Nanobody substitutions against the 3-isopropylmalate dehydratase small subunit

The target is the small subunit of a bacterial 3-isopropylmalate dehydratase: MQKFDKLEGVAAPMDIINIDTDMIIPKQFLKTIKRSGLGKSLFFEMRYTNEGDENAEFILNKQAYRSAQILVAGDNFGCGSSREHAPWALLDYGIRCVISTSFADIFYNNCFKNGILPIKVTPEQRDALLADRSRH

The starting nanobody, numbered sequentially along its chain, is: EVKLVESGGGLVQPGGSLRLSCAASGFSVGGVAMGWYRQTPGKQRDLVADIYGLVNTNYGDSVKGRFTISRDNTKNTVYLQMNSLKPEDTAVYYCARENLLKEGIYYYWGQGTQVTVSS

Backbone model:
């Protein structure tokens, strides 16, 4: 496992509840993209247009957040199937930390196994983080 | 119309260096995954390196530590810096746009540039 000595980086506000593992990494890419390189398909449906260009409205494609290493999300992050490819895709993209009010149990454990720091916060703390990030 | 034009190939001695360039038109290189692939006669094209997002890179095992992919969004150009070249690096090098679609990964290819490493 990768050690966490200190976490610094750009935090992207992703104010969406119930981000499931299919949203994080669609299963059609699991056979065609090695573990190294899965970050190319991270959040595929939100991240790309039907033509294969970046979706300019998606938070990680905005200039301020293109180098984000931290996600600040809504409730129940990592729900759905328990595929370990989800933390692999996050890590390959460069995400090191996910902040949410809650996580699916298996996803939470898979994050630790794979070097993603899942941080649980109160709803008040999450809302404060989302408001602060939107002003930067 | 998507266009990719490679340049910078040539003959070089073992241990030498080359920098390949890929000038793109018809799209922004910063908005898609871009890659370098190589091919020897009778073999399939192998990934050398690709770049996606702002700074995310991926390298083939045989070139890690020797090759560096980069891009310049103001020139709409992708580069491959090749150092410590070996005879086994001899190949035609192709620039690619890697389009992730629901049906799979589609590639737009350049015409290729020859790199030859020999004494």
């Amino acid at each position: 496992m990768q050690k966490f000595d200190k976490l610094e980086g750009v935090a992207a506000p992703m104010d969406i509840i119930n981000i499931d593992t299919d949203m994080i990494i669609p299963k059609q890419f699991l056979k065609t993209i090695k573990r190294s390189g899965l970050g190319k398909s991270l959040f595929f449906e939100m991240r790309y247009t039907n033509e294969g260009d970046e979706n300019a409205e998606f938070i990680l494609n905005k200039q301020a957040y293109r180098s984000a290493q931290i996600l600040v999300a809504g409730d129940n992050f990592g729900c759905g199937s328990s595929r370990e490819h989800a933390p692999w895709a996050l890590l390959d993209y460069g995400i090191r930390c996910v902040i949410s009010t809650s996580f699916a149990d298996i996803f939470y454990n898979n994050c630790f196994k794979n070097g993603i720091l899942p941080i649980k916060v109160t709803p008040e703390q999450r809302d404060a983080l989302l408001a602060d990030r939107s002003r930067h | 119309e998507v266009k990719l034009v490679e340049s910078g190939g040539g003959l070089v001695q073992p241990g030498g260096s080359l920098r390949l360039s890929c000038a793109a038109s018809g799209f922004s290189v910063g908005g898609v995954a871009m890659g370098w692939y190589r091919q020897t006669p009778g073999k399939q094209r192998d990934l050398v390196a690709d770049i996606y997002g702002l700074v995310n890179t991926n390298y083939g095992d045989s070139v890690k530590g020797r090759f560096t992919i980069s891009r310049d969004n103001t020139k709409n150009t992708v580069y491959l810096q090749m150092n410590s070249l070996k005879p086994e690096d001899t190949a035609v090098y192709y620039c690619a746009r890697e389009n992730l679609l629901k049906e799979g990964i589609y590639y737009y290819w350049g015409q290729g540039t020859q790199v030859t490493v020999s004494s």

Nothing here is measured, and every structure and outcome comes from a computer prediction.

Round 1. The binder's Asn58 hydrogen bonds to target Ser36, and its Leu101 grazes target Phe29, Phe44 and the Asn50 to Gly52 loop. Do N58Y and L101S confer improved recognition of the target? Result: No, predicted recognition worsens, and the starting design is kept. The variant cannot be placed reliably on the target, so its contacts are unknown. Losing the Ser36 bond is one possible cause.

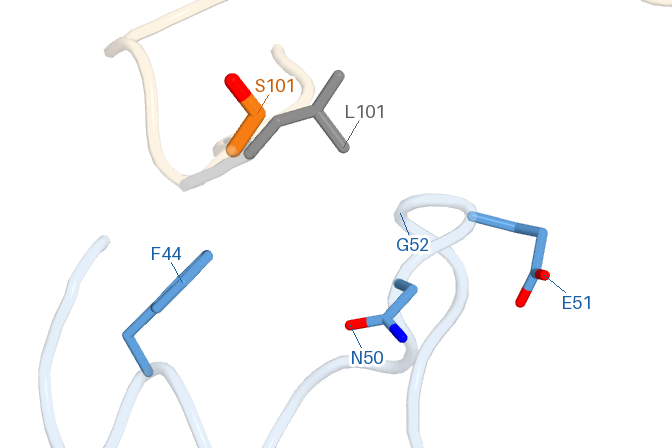
L101S is shown with the old side chain in gray, the new one in orange, and target Phe44, Asn50, Glu51 and Gly52 in blue. Throughout, dashed lines are the polar contacts of just the one model drawn; some don't hold up in repeat predictions, and the text doesn't count them.

Round 2. The binder's Asp50 forms a salt bridge with target Lys40, while its Gly31, Gly53 and Lys102 lightly touch the target around Glu54, Arg66 and Phe44, respectively. Is the variant with G31R, D50Y, G53Q and K102Y predicted to bind less well than the best design so far? Result: Yes, weaker binding is predicted, and it is dropped. No dependable binding position emerges. Tyrosine lacks aspartate's negative charge, which may contribute.

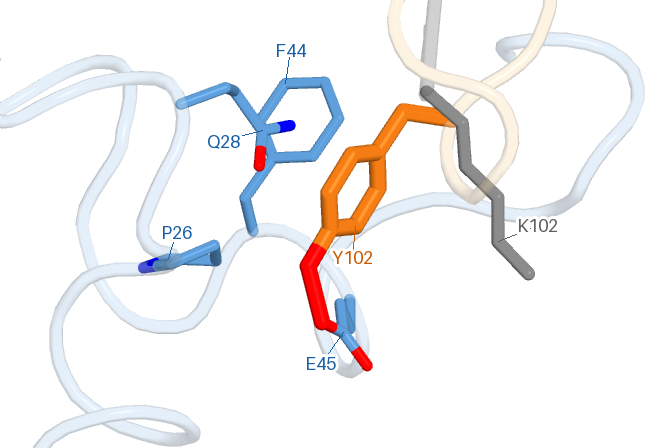
K102Y is shown with target Pro26, Gln28, Phe44 and Glu45.

Round 3. G31R, D50W, L101K and K102N replace the same salt-bridging aspartate and three binder residues that only skim the target. Weaker or stronger: the binder with these substitutions? Result: Weaker, by prediction, so the starting design stays. Its placement is uncertain, though a bulky, uncharged tryptophan is plausibly a poor partner for target Lys40.

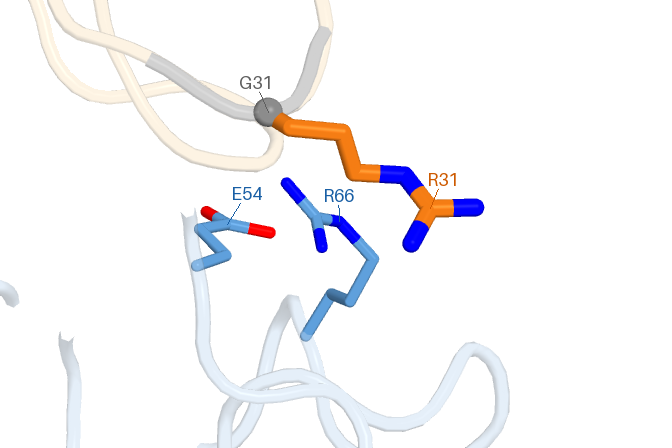
G31R is overlaid on the earlier design's pose, with target Glu54 and Arg66.

Round 4. The binder's Gly31, in CDR1, brushes target Glu54, and its Leu54, in CDR2, rests against target Arg66 and Ser67. Are G31T and L54N likely to be harmful to binding? Result: No, likely beneficial according to the model, and both are carried forward. Thr31 hydrogen bonds to target Asp53 and makes a backbone-to-backbone bond with Glu54. Asn54 still lies against Arg66, which now also bonds to the backbone of binder Gly53. Polar side chains probably suit these charged loops, though neither substitution can be credited alone.

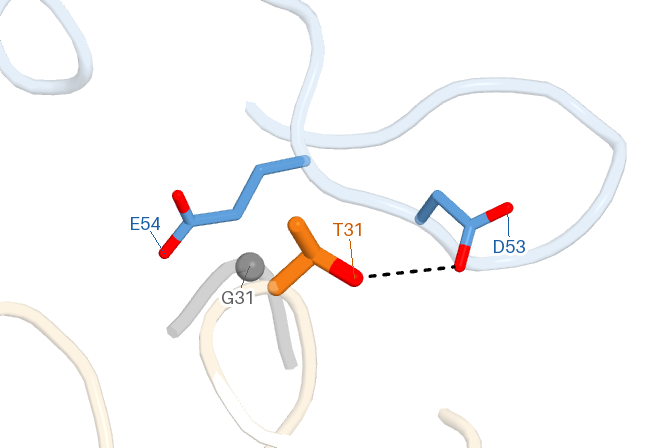
G31T is shown with target Asp53 and Glu54.

Round 5. The binder's Tyr52, in CDR2, lies against target Gly39 and Lys40 and hydrogen bonds to Asp92. Its Leu100, in CDR3, sits among target Phe29, Lys40, Ser41 and Phe44. Do Y52Q and L100F make this a better binder? Result: No, a far worse one is predicted, and neither is kept. With no trustworthy model of the complex, the loss cannot be traced to either position.

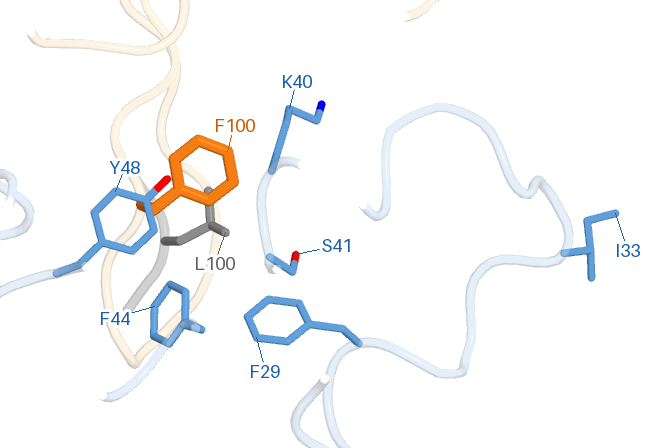
L100F is shown with target Phe29, Ile33, Lys40, Ser41, Phe44 and Tyr48.

Round 6. The binder's Ala33, in CDR1, just reaches target Lys40, and its Leu101, in CDR3, skims target Phe29, Phe44 and the Asn50 loop. In your opinion, do A33V and L101Y push affinity up or down? Result: Up, as computed, and both join the best design so far. Val33 presses against target Lys40, while Tyr101 remains in light contact. Binder Tyr52 trades its bonds to target Asp92 for one to the Lys40 backbone and settles against target Arg47 and Tyr93. Closer packing around the lysine may explain the gain.

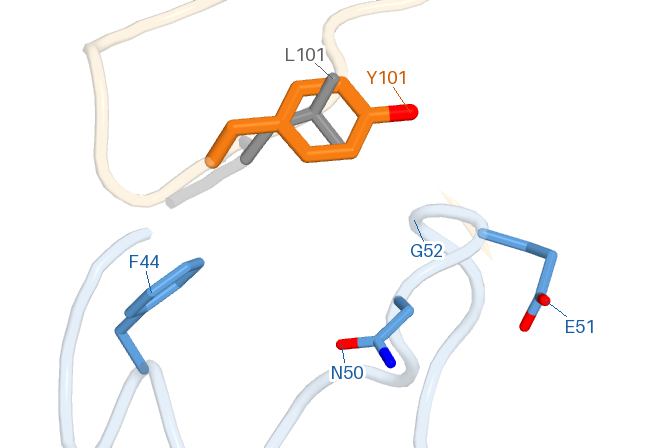
L101Y is shown with target Phe44, Asn50, Glu51 and Gly52.

Round 7. The binder's Val33, Asp50 and Tyr52 all contact target Lys40, and its Asn56 bonds to the backbone of target Tyr93. Do V33G, D50S, Y52F and N56T confer improved recognition? Result: No, predicted recognition worsens sharply, and the set is discarded. The new contacts are unresolved, but removing bulk, a charge and a hydroxyl together probably loosens the hold on Lys40.

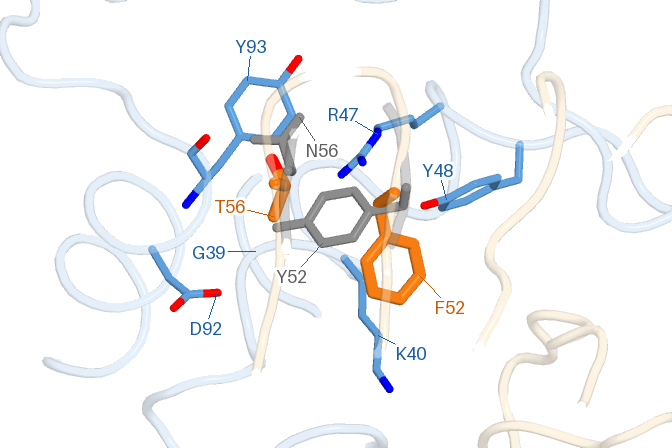
Y52F and N56T are overlaid on the earlier design's pose, with target Gly39, Lys40, Arg47, Tyr48, Asp92 and Tyr93.

Round 8. N56L replaces the binder's link to the target Tyr93 backbone, and L100I alters the leucine lying against target Phe29 and Phe44. Would this variant be expected to bind less well than the best design so far? Result: Yes, much weaker binding is predicted, and it is set aside. No reliable arrangement is found. A leucine side chain at 56 cannot hydrogen bond, and isoleucine's earlier branching may fit poorly at 100.

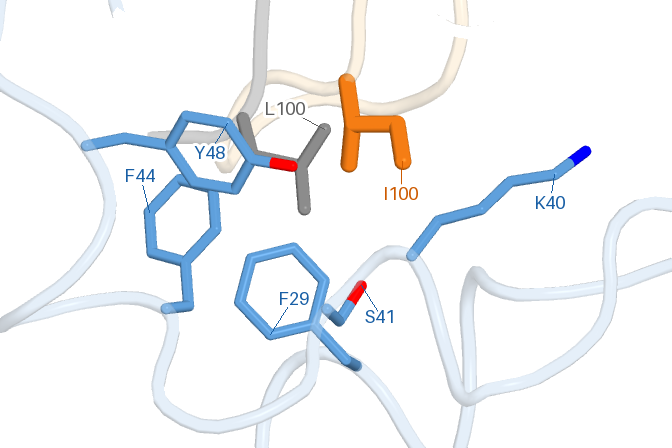
L100I is shown with target Phe29, Lys40, Ser41, Phe44 and Tyr48.

Round 9. The binder's Val32 leans on target Asp53, and its Leu100 contacts Phe29, Lys40, Ser41 and Phe44 on the target's helices. Weaker or stronger: the binder with V32A and L100F? Result: Stronger, in the prediction, and both are kept. Ala32 has no steady contact, while Phe100 retains leucine's partners and adds target Ile33 and Tyr48. Binder Val33 also reaches Tyr48, and binder Arg97 bonds to the target Gly52 backbone. The ring plausibly fills this aromatic patch better, although the loss with L100F in round 5 suggests that the accompanying residues matter.

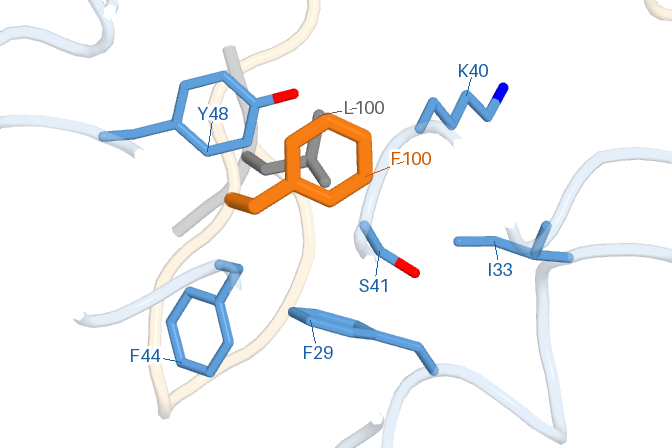
L100F is shown with target Phe29, Ile33, Lys40, Ser41, Phe44 and Tyr48.

Round 10. The binder's Ser28 has no lasting target contact, whereas its Tyr52 touches target Gly39, Lys40, Arg47 and Tyr93. Are S28T and Y52Q likely to be harmful to binding? Result: Yes, likely very harmful according to the model, so both are dropped. The variant has no well-defined position on the target. Losing the ring's broad contact seems the likelier cause in this background.

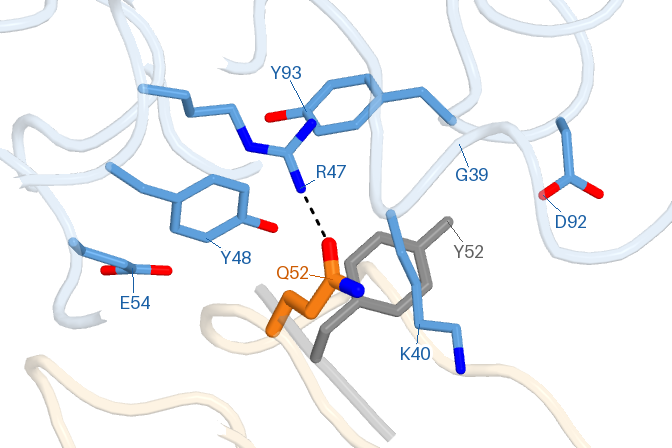
Y52Q is shown with target residues including Gly39, Lys40, Arg47 and Tyr93.

Round 11. In CDR3, the binder's Glu98 forms a salt bridge with target Lys40, and its Ile105 rests on target Phe29 and Ile33. Do E98R and I105H make this a better binder? Result: No, a much worse one is predicted, and the best design so far stands. The complex is too uncertain to read. Arginine may repel Lys40, and the more polar histidine may suit the hydrophobic patch less well.

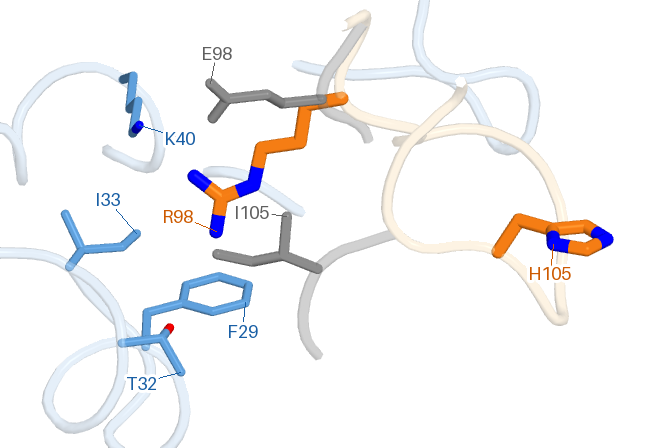
E98R and I105H are overlaid on the earlier design's pose, with target Phe29, Thr32, Ile33 and Lys40.

Round 12. The binder's Tyr52 bonds to the backbone of target Lys40, and its Asn99 to that of target Glu51. Would you say Y52Q and N99L push affinity up or down? Result: Down, steeply, as computed, and the variant is not kept. No convincing binding position is found. Giving up the ring and both hydrogen bonds may cost too much in this sequence.

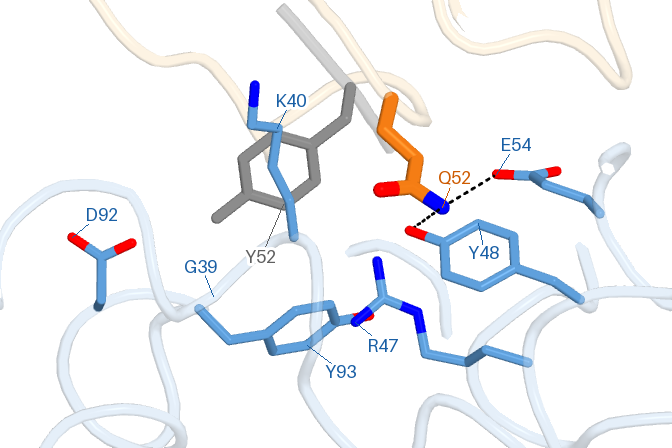
Y52Q is shown with target residues including Gly39, Lys40, Arg47 and Tyr93.

Round 13. The binder's Thr31 contacts target Glu54, its Val55 has no steady partner, and its Tyr52 and Asn99 bond to the target backbone as before. Do T31R, Y52Q, V55G and N99L confer improved recognition? Result: Yes, predicted recognition improves, and all four are carried forward. Arg31 keeps the Glu54 contacts, Gln52 lies against target Lys40 and bonds to Arg47, Leu99 rests on target Gly52, and Gly55 still lacks a steady partner. Binder Asn54 and Asn58 gain bonds to target Tyr93 and the Ser36 backbone, respectively. Only T31R and V55G separate this variant from round 12, so one or both account for the reversal. Arginine may complement the acidic loop, or glycine may relax CDR2, but the contacts do not settle this.

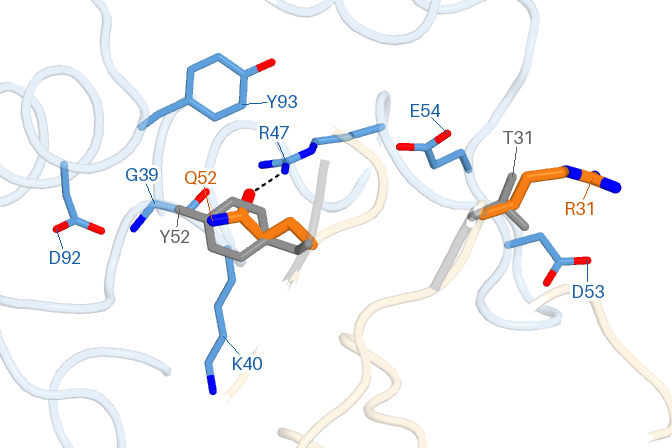
Y52Q and T31R are shown with target residues including Lys40, Arg47, Asp53 and Glu54.

Round 14. The binder's Asp50 and Arg97 form salt bridges with target Lys40 and Asp53, respectively. Its Arg31 contacts target Glu54, and its Ile105 covers target Phe29, Thr32 and Ile33. Is the variant with R31K, D50Y, R97G and I105L expected to bind less well than the best design so far? Result: Yes, far weaker binding is predicted, and it is rejected. Its contacts cannot be assigned, but losing both salt bridges probably matters more than the two conservative substitutions.

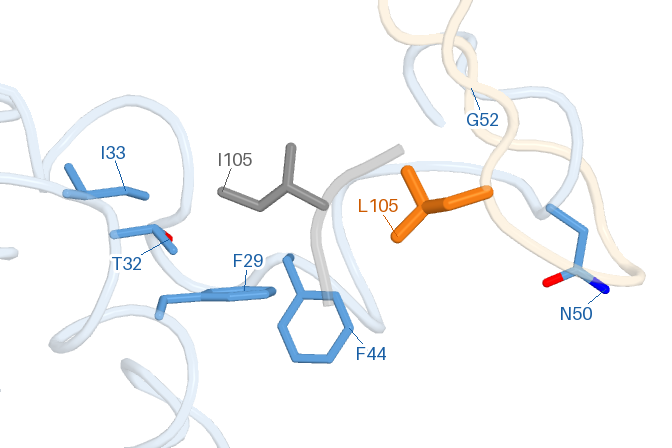
I105L is overlaid on the earlier design's pose, with target residues including Phe29, Thr32 and Ile33.

Round 15. The binder's Ala32 grazes target Gly52, its Asp50 pairs with target Lys40, and its Asn58 and Tyr101 bond to target Ser36 and the target Asn50 backbone, respectively. Weaker or stronger: the binder with A32N, D50S, N58V and Y101S? Result: Much weaker, by prediction, and none is kept. The model finds no dependable fit, plausibly because several polar anchors go at once.

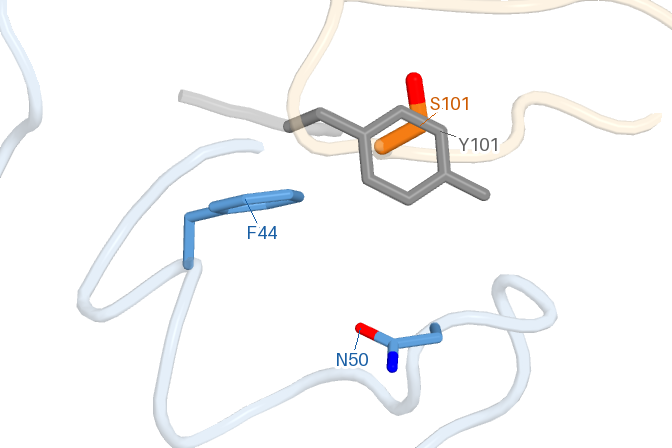
Y101S is shown with target Phe44 and Asn50.

The best design overall comes from round 13 and differs from the start by G31R, V32A, A33V, Y52Q, L54N, V55G, N99L, L100F and L101Y. It is predicted to bind far better than the starting nanobody, with moderate confidence in its interface.

Its sequence is: EVKLVESGGGLVQPGGSLRLSCAASGFSVGRAVMGWYRQTPGKQRDLVADIQGNGNTNYGDSVKGRFTISRDNTKNTVYLQMNSLKPEDTAVYYCARELFYKEGIYYYWGQGTQVTVSS

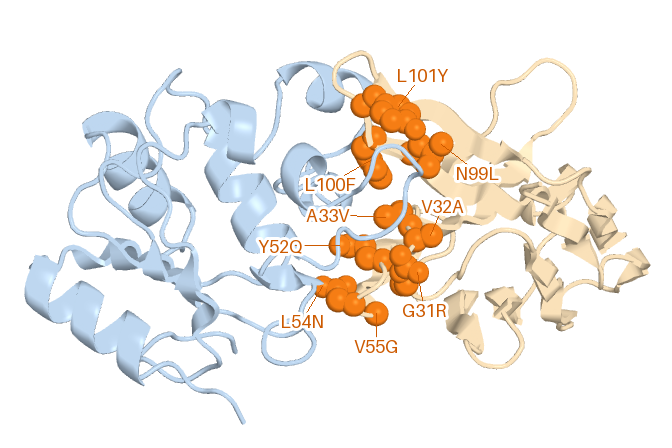
The whole final complex is shown with the target in pale blue, the binder in pale orange, and the side chains that differ from the start as orange spheres.

The predictions favor a binder that surrounds target Lys40 with acidic side chains at positions 50 and 98 and a compact hydrophobic one, valine, at 33. They also favor covering the target's Phe29, Ile33, Phe44 and Tyr48 patch, here with an aromatic ring at binder position 100 and isoleucine at 105. Along the target's acidic Asn50 to Glu54 loop, the favored binder places Arg31, Arg97, Leu99 and Tyr101. Its asparagines at 54, 56 and 58 supply hydrogen bonds to target Tyr93 and Ser36.

The predictions argue against replacing binder Asp50, since every variant lacking it fares worse. Variants that reverse the charge at 98 or remove binder Arg97, Asn56 or Asn58 also lose ground. Binder position 52 depends on context: tyrosine serves in the earlier designs, and glutamine is favored only in the variant that also has Arg31 and Gly55. Because every round changes several residues, these preferences are better supported as combinations than as single substitutions.